# Mutations at the interface of an antibody Fv with a DUF2750 protein

The target was a DUF2750 domain-containing protein from Alphaproteobacteria.

Target sequence: MSIAAAHYEIFYKEIAESGVVWTIRDDAGFPTSTNQSNEAAMPFWSSETRARLTIETVASYRDFTPHQLTLEVFRDRWLVGLEKDALRVGINWSGERATGFDVAPVDVRRRLASGS

Starting Fv, numbered sequentially along each chain: VH: EVQLLESGGGLVQPGGSLRLSCAASGFKFRGRSLSWVRQAPGKGLEWVSSIKGSGGKIYYADSVKGRFTISRDNSKNTLYLQMNSLRAEDTAVYYCARDGDPYIDEDDDEEVWGQGTTVTVSS VL: QAVLTQPASLSASPGASASLTCTLRSGISVGGYFIYWYQQKPGSPPQYLLRYMSPSNKQQGSGVPSRFSGSKDASANAGILLISGLQSEDEADYYCMIWHRGKEVFGGGTKLTVL

Folding the sequences together gives this model.
């Protein structure tokens, strides 16, 4: 199991336990990252600690701050909005290059429904 | 009070160019998703282009791709549509809209439309 | 194939109800989309009425009367705008819209006549 796969699996466990999801923002809004296939994703973390570590580690995120969502707001508003905007969900990105799994919002919703 | 005011419409010959502006007030402009939608005389609504607030991604309708360019100037709270290589079928009222934005916790997640500006492409 | 299909016209009596449909093409499931609804009167810009995903995930536009409501008919793969207690001022064009792959897609509109 890769580090990315481990971070992906623990995301769901941690948000179920805490009832919250984290992202990051600045004055302009929430960041996205586009891969070489022109697929964009918005990042989310299962804890404040993970989000802060990413802010501290990834140079382009240095001026961002953590932003908390309840799990309900994430599931019912944000996942629908990401689908509307053709954005994938970046799950627990880590390291200096902010690597990790990017998944379709519908797959995140399906996973959340099976665990609740 | 949220307001969107379009300007820059007019009469232009085929092949010509126009630049539409949409002046925004009454809300935090930076970070909001914005769209242009047009309506030809006697016809329905046709989406033209959007610029997303988060990530700034830009989308175009196939009918205008390569000819129209959407842009924004956050310092002037203004959305633009540069229209080049205009054709008779581009004749329409052009509306500016602030899209709903699920990423904002503000009470202000409702769509708002401007009054429109008329573009006529005629030889 | 058009992504969204609306009937071109619909007539109903004052005080009755009108059910306006917005059908998604095969391959696109209505259950996955907010269905947005707009009203447009002659000479005026479109006005946002409401959006509907599910009973717990919907929004009524500011100042839009509660007699306007959204729903879905999954078997018909359609969004529904219900207007109850029809009044003469409800005579207008009605558009549906979805955000599909980052783009807005409008239906062709339904002209509602109140007779």
């Amino acid at each position: 199991m890769s580090i990315a796969a481990a971070h992906y699996e623990i995301f769901y466990k941690e948000i179920a336990e805490s009832g919250v999801v984290w992202t990051i923002r600045d004055d302009a809004g929430f960041p996205t990252s586009t891969n070489q296939s022109n697929e964009a994703a918005m990042p989310f973390w299962s804890s404040e600690t993970r989000a802060r570590l990413t802010i501290e580690t990834v140079a382009s995120y240095r001026d961002f701050t953590p932003h908390q969502l309840t799990l309900e707001v994430f599931r019912d508003r944000w996942l629908v909005g990401l689908e509307k905007d053709a954005l994938r969900v970046g799950i627990n990105w880590s390291g200096e290059r902010a690597t990790g799994f990017d998944v379709a919002p519908v797959d995140v919703r399906r996973r959340l429904a099976s665990g609740s | 009070e949220v307001q969107l005011l379009e300007s820059g419409g007019g009469l232009v010959q085929p092949g010509g160019s126009l630049r539409l502006s949409c002046a925004a007030s009454g809300f935090k402009f930076r970070g909001r998703s914005l769209s242009w939608v047009r309506q030809a005389p006697g016809k329905g609504l046709e989406w033209v282009s959007s610029i997303k607030g988060s990530g700034g991604k830009i989308y175009y309708a196939d009918s205008v791709k390569g000819r129209f360019t959407i842009s924004r100037d956050n310092s002037k709270n203004t959305l633009y549509l540069q229209m080049n290589s205009l054709r008779a079928e581009d004749t329409a009222v052009y509306y500016c809209a602030r899209d709903g934005d699920p990423y904002i916790d503000e009470d202000d997640d409702e769509e708002v439309w401007g009054q429109g500006t008329t573009v006529t492409v005629s030889s | 194939q058009a992504v969204l299909t609306q009937p071109a016209s619909l007539s109903a009596s004052p005080g009755a109800s009108a059910s306006l449909t917005c059908t998604l093409r095969s391959g696109i499931s209505v259950g996955g989309y907010f269905i947005y609804w707009y009203q447009q009167k002659p000479g005026s810009p479109p006005q946002y009425l409401l959006r509907y995903m599910s009973p717990s995930n919907k929004q009524q536009g500011s100042g839009v009367p509660s007699r306007f409501s959204g729903s879905k008919d999954a078997s018909a793969n359609a969004g529904i705008l219900l207007i109850s207690g029809l009044q003469s001022e409800d005579e207008a064009d009605y558009y549906c819209m979805i955000w599909h792959r980052g783009k807005e897609v409008f239906g062709g509109g339904t002209k509602l006549t109140v007779l």

Nothing was measured experimentally; all structures and outcomes described here were computed predictions.

## Heavy CDR-H2 and the light-chain loops

The predicted affinity of heavy Y59E was on par with that of the starting Fv, which remained the parent. In CDR-H2, the tyrosine had hydrogen-bonded to the backbone of target D85, whereas glutamate made no lasting contact. That bond therefore seemed to contribute little.

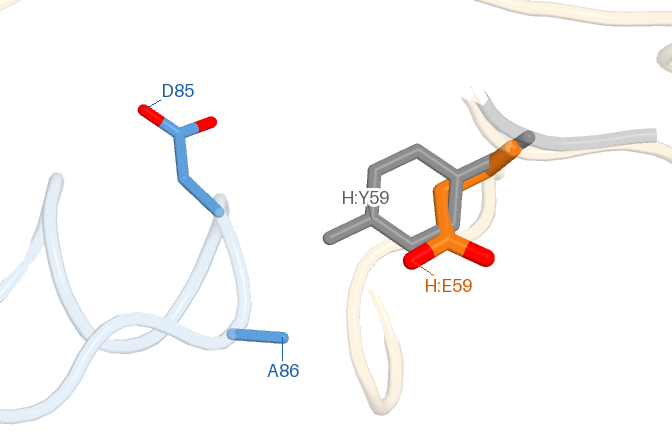
Heavy Y59E beside target D85 and A86, with the old side chain in gray, the new one in orange and target residues in blue. Dashes in these pictures mark polar contacts in a single prediction; only those that persist from model to model count as bonds in the text.

For light F34S, the result was improved predicted binding, and this mutant became the parent. The CDR-L1 phenylalanine had rested against target V80, which serine only grazed, and heavy P102 also stopped packing against target R77. Losing contacts did not itself explain the gain, although a smaller side chain may have let the loop sit more comfortably.

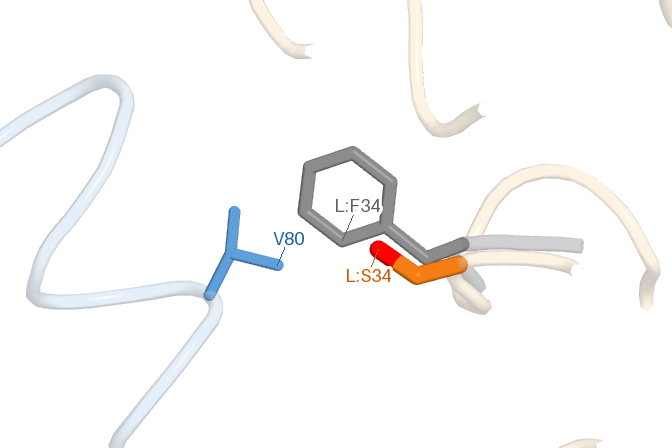
Light F34S beside target V80.

In the modelled complex, light N57S bound less favorably than the parent and was dropped. This CDR-L2 position kept its hydrogen bond to the backbone of target D76 and added packing there, while light S56 and M53 also gained contacts. However, heavy Y103 lost its packing against target F30 and M42, and heavy K28 its bond to the target D27 backbone, suggesting that local gains came at the heavy chain's expense.

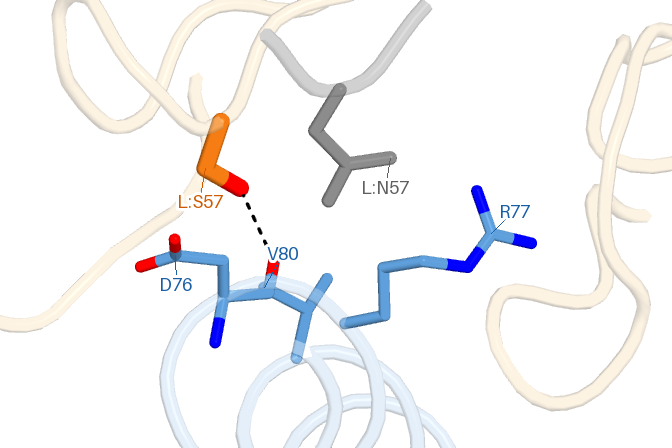
Light N57S with target D76, R77 and V80.

Light S34V with light Y36Q was predicted to be neutral for affinity, leaving the parent unchanged. Valine, like serine, only brushed target V80. The glutamine, also in CDR-L1, hydrogen-bonded to target K84, which gained a bond with light W99 but lost one with heavy G100. The exchanges may have cancelled out.

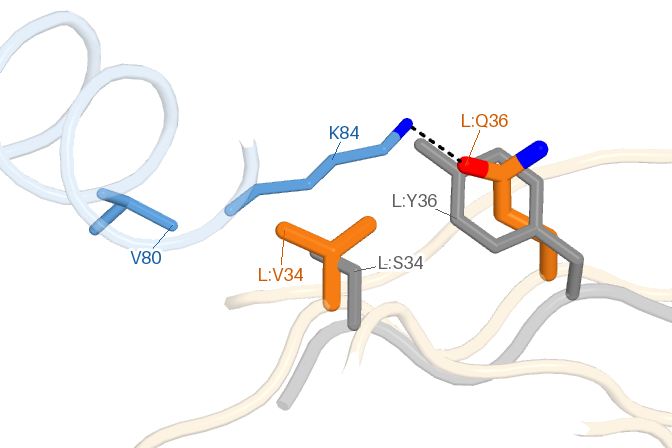
Light S34V and Y36Q with target V80 and K84.

## CDR-H3 and the surrounding loops

Heavy R30Q with heavy D105R appeared to compromise predicted binding severely and was discarded. In the parent, heavy R30 in CDR-H1 lay against target A28, and heavy D105 in CDR-H3 just reached target R77. The mutant could not be placed reliably on the target. Repulsion between the new arginine and target R77 was plausible, but neither mutation was tested alone.

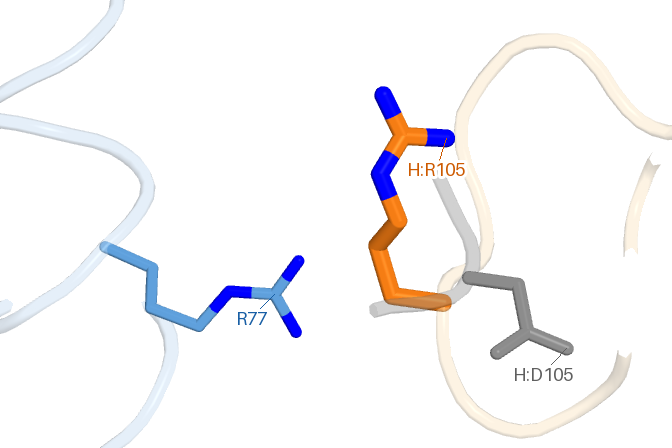
Heavy D105R near target R77.

The computed affinity of the heavy D101I and Y103H double mutant declined sharply relative to the parent, which was retained. The backbone of heavy D101 had bonded to target R77. Heavy Y103 had nestled among target F30, M42, W78, G81, L82 and D85, hydrogen-bonding to D85 and the backbones of G81 and L82. No dependable binding geometry emerged. The smaller, more polar histidine may have filled this pocket poorly, though the isoleucine could also have contributed.

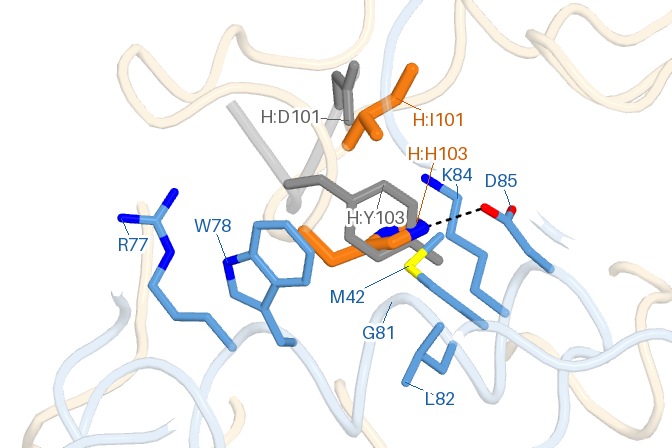
Heavy D101I and Y103H with target M42, R77, W78, G81, L82, K84 and D85.

Light G32D with light M53I left predicted binding essentially unaffected, and the pair was not adopted. Where the CDR-L1 glycine had made no stable contact, aspartate packed against target V106 and formed a salt bridge with target R110. In CDR-L2, isoleucine preserved methionine's contact with target V80. Heavy S33 gained a bond to target D85 while heavy K28 lost one to target D27, and the new contacts brought no evident net benefit.

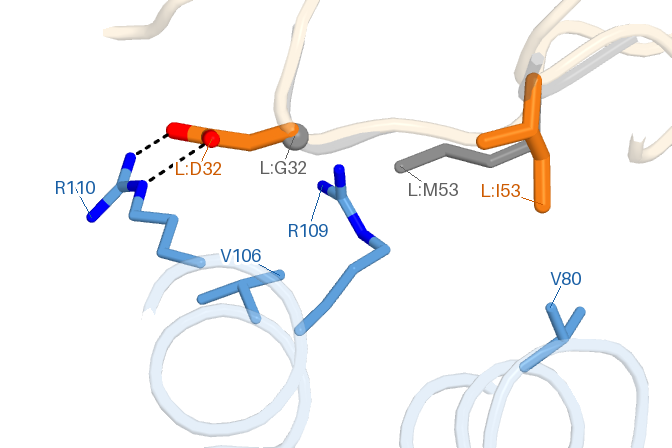
Light G32D and M53I with target V80, V106, R109 and R110, the parent being overlaid on the mutant's pose.

Heavy Y103L was modelled to bind far less favorably than the parent and was rejected. Its position on the target was too uncertain to assign contacts, but this single mutation isolated the tyrosine's importance. Leucine is hydrophobic yet lacks both the flat ring and the hydroxyl, so the pocket between target F30 and D85 probably required aromatic shape, hydrogen bonding or both.

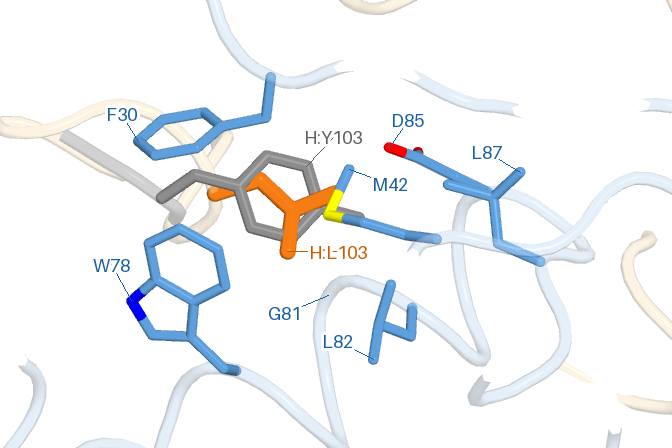
Heavy Y103L among target F30, M42, W78, G81, L82, D85 and L87.

Heavy E106P with light G32D enhanced predicted affinity, and both mutations entered the parent. The CDR-H3 glutamate had scarcely reached target R77, whereas proline packed against it and may also have stiffened the loop. Light D32, like the glycine before it, had no consistent partner in this model. The contacts pointed toward proline, but its contribution was not isolated.

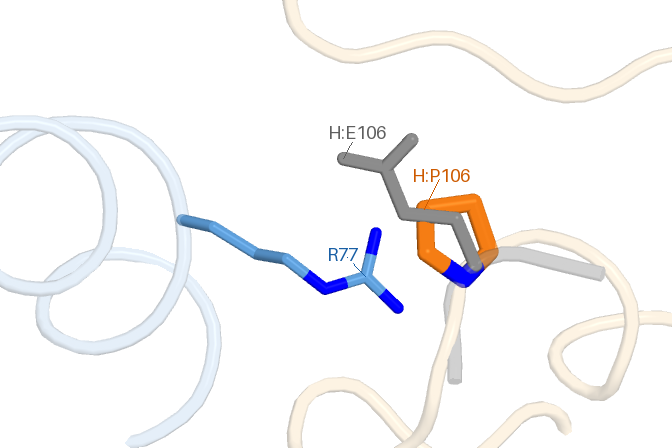
Heavy E106P beside target R77.

## The rim of the interface

Light N57S with light R101S appeared to weaken modelled binding and was not kept. Light S57 again added packing to the backbone bond with target D76. In CDR-L3, arginine had skimmed target A86, and serine made similarly faint contact with target E83 and A86. Despite gains elsewhere, heavy R30 lost its packing against target A28 and heavy D101 its bond to target R77, echoing the heavy-chain losses seen with light N57S alone.

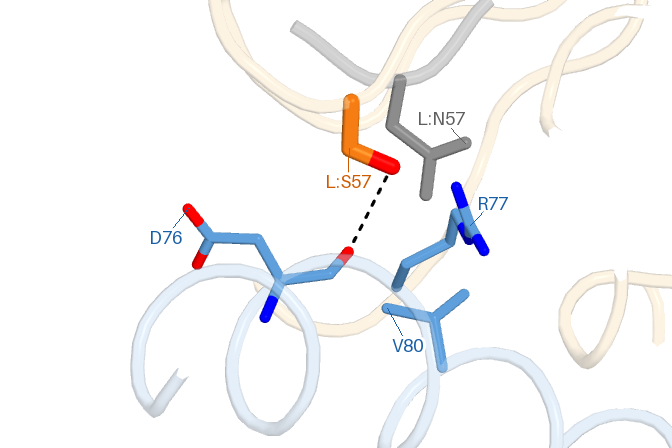
Light N57S near target D76, R77 and V80.

With heavy R30L and heavy Y59G, computed affinity improved over the parent, and both were carried forward. Leucine replaced arginine's salt bridge to target D27 with packing and stayed against target A28. Glycine gave up the tyrosine's by now marginal contacts with target D85 and A86. Heavy K28 gained a salt bridge to target D27, and heavy S54 a bond to the target F30 backbone. Either mutation may have helped the heavy chain settle against this target loop.

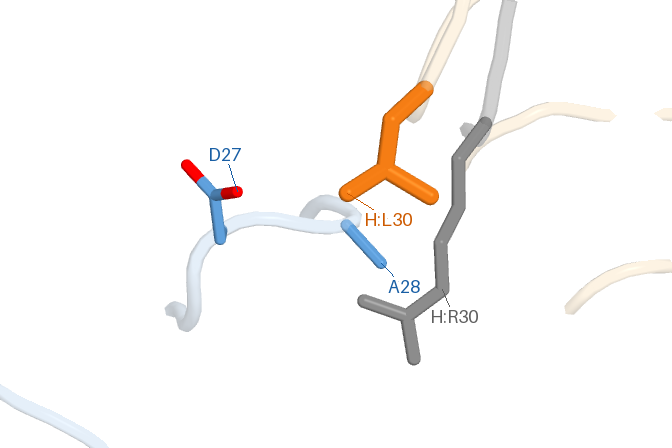
Heavy R30L with target D27 and A28.

For heavy G53F with light W99E, the prediction was poorer binding, so the parent stood. The CDR-H2 glycine had only grazed target A28, while phenylalanine packed against target G29 and F30. In CDR-L3, glutamate kept tryptophan's packing against target K84 and added a salt bridge, but lay close to the likewise negative target D85. That repulsion may have outweighed the gains, as may the loss of heavy K52 packing against target D85, the heavy G100 bond to target K84, and a salt bridge that light D32 had by then formed with target R109.

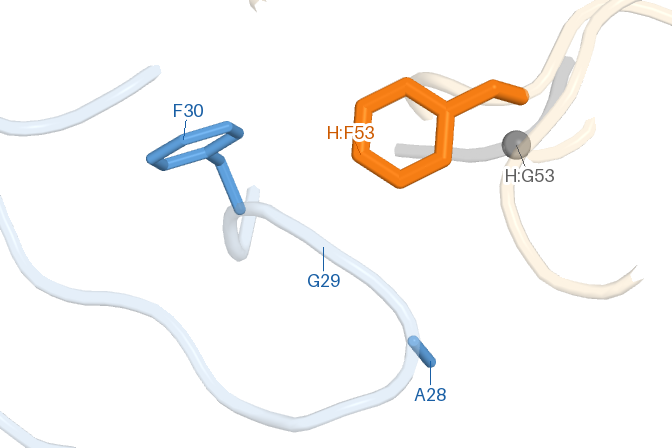
Heavy G53F with target A28, G29 and F30.

## The target helix around D76 and R77

In the predicted complex, light M53I with light N57S bound far less favorably than the parent and was set aside. Isoleucine maintained the contact with target V80, but serine lost asparagine's bond to the target D76 backbone. Heavy Y103 also lost packing against target G81 and D85. Every mutant containing light N57S had fared worse, which implicated the serine without accounting for the size of this drop.

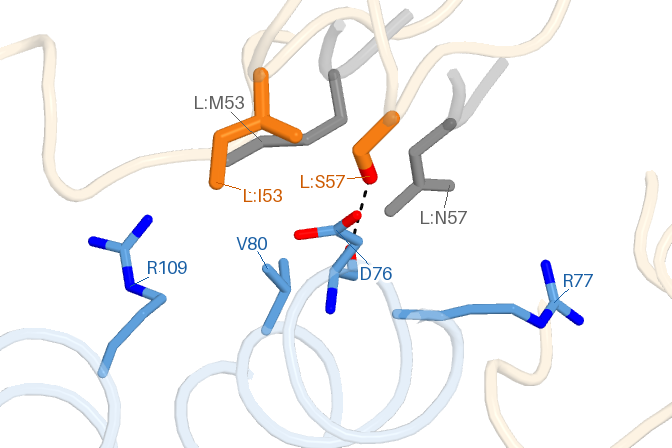
Light M53I and N57S with target D76, R77, V80 and R109.

Heavy D109E appeared to compromise computed binding severely and was not retained. Both acids formed a salt bridge from CDR-H3 to target R77. Heavy P102 and Y103 gained contacts, but the links from heavy K28, S54 and D101 to target D27, F30 and R77, respectively, each lost a salt bridge or hydrogen bond. Accommodating glutamate's extra methylene may have shifted the heavy chain.

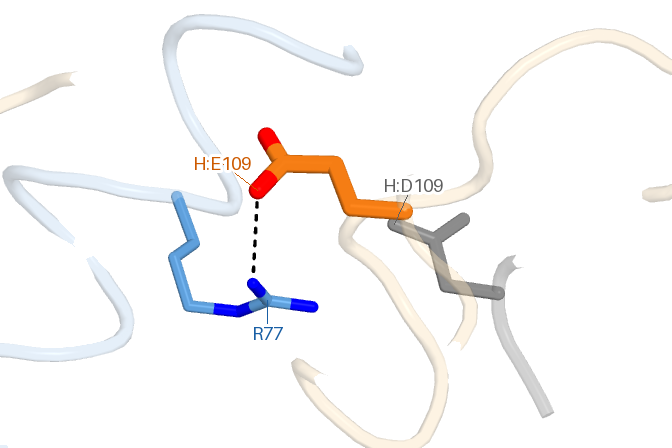
Heavy D109E beside target R77.

## The resulting Fv and the target's preferences

The best design carried heavy R30L, Y59G and E106P with light G32D and F34S. It was predicted to bind far better than the starting Fv, with moderate confidence in the modelled interface.

Final sequence: VH: EVQLLESGGGLVQPGGSLRLSCAASGFKFLGRSLSWVRQAPGKGLEWVSSIKGSGGKIGYADSVKGRFTISRDNSKNTLYLQMNSLRAEDTAVYYCARDGDPYIDPDDDEEVWGQGTTVTVSS VL: QAVLTQPASLSASPGASASLTCTLRSGISVGDYSIYWYQQKPGSPPQYLLRYMSPSNKQQGSGVPSRFSGSKDASANAGILLISGLQSEDEADYYCMIWHRGKEVFGGGTKLTVL

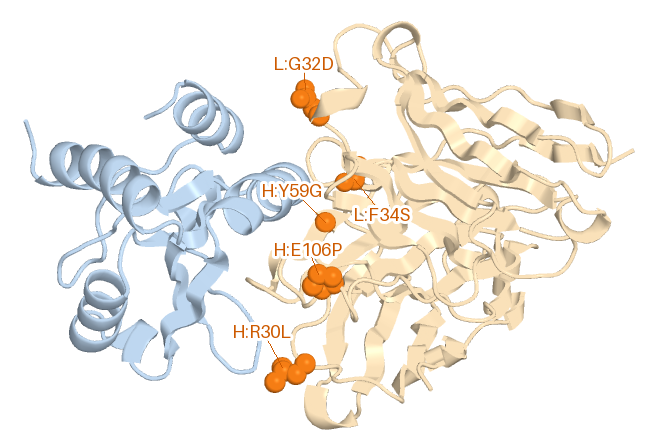
The whole final complex, with the target in pale blue, the Fv in pale orange and side chains that differ from the start as orange spheres.

The predictions favored an interface centered on CDR-H3, with tyrosine at heavy 103 filling the pocket around target F30, M42, W78 and L82 and bonding to target D85. Target R77 was held by the loop's backbone and a short acid, aspartate, at heavy 109. On the light chain, they favored asparagine at 57 against the target D76 backbone and a small residue at 34 near target V80, while hydrophobic light M53 and W99 lay against target V80 and K84.

Proline at heavy 106 with aspartate at light 32, and leucine at heavy 30 with glycine at heavy 59, were supported only as pairs. The predictions argued against replacing heavy Y103, lengthening heavy D109 or shortening light N57 to serine and, more tentatively, against introducing like charges beside target R77 or D85. Overall, they favored preserving the heavy chain's existing contacts over adding new ones at the rim.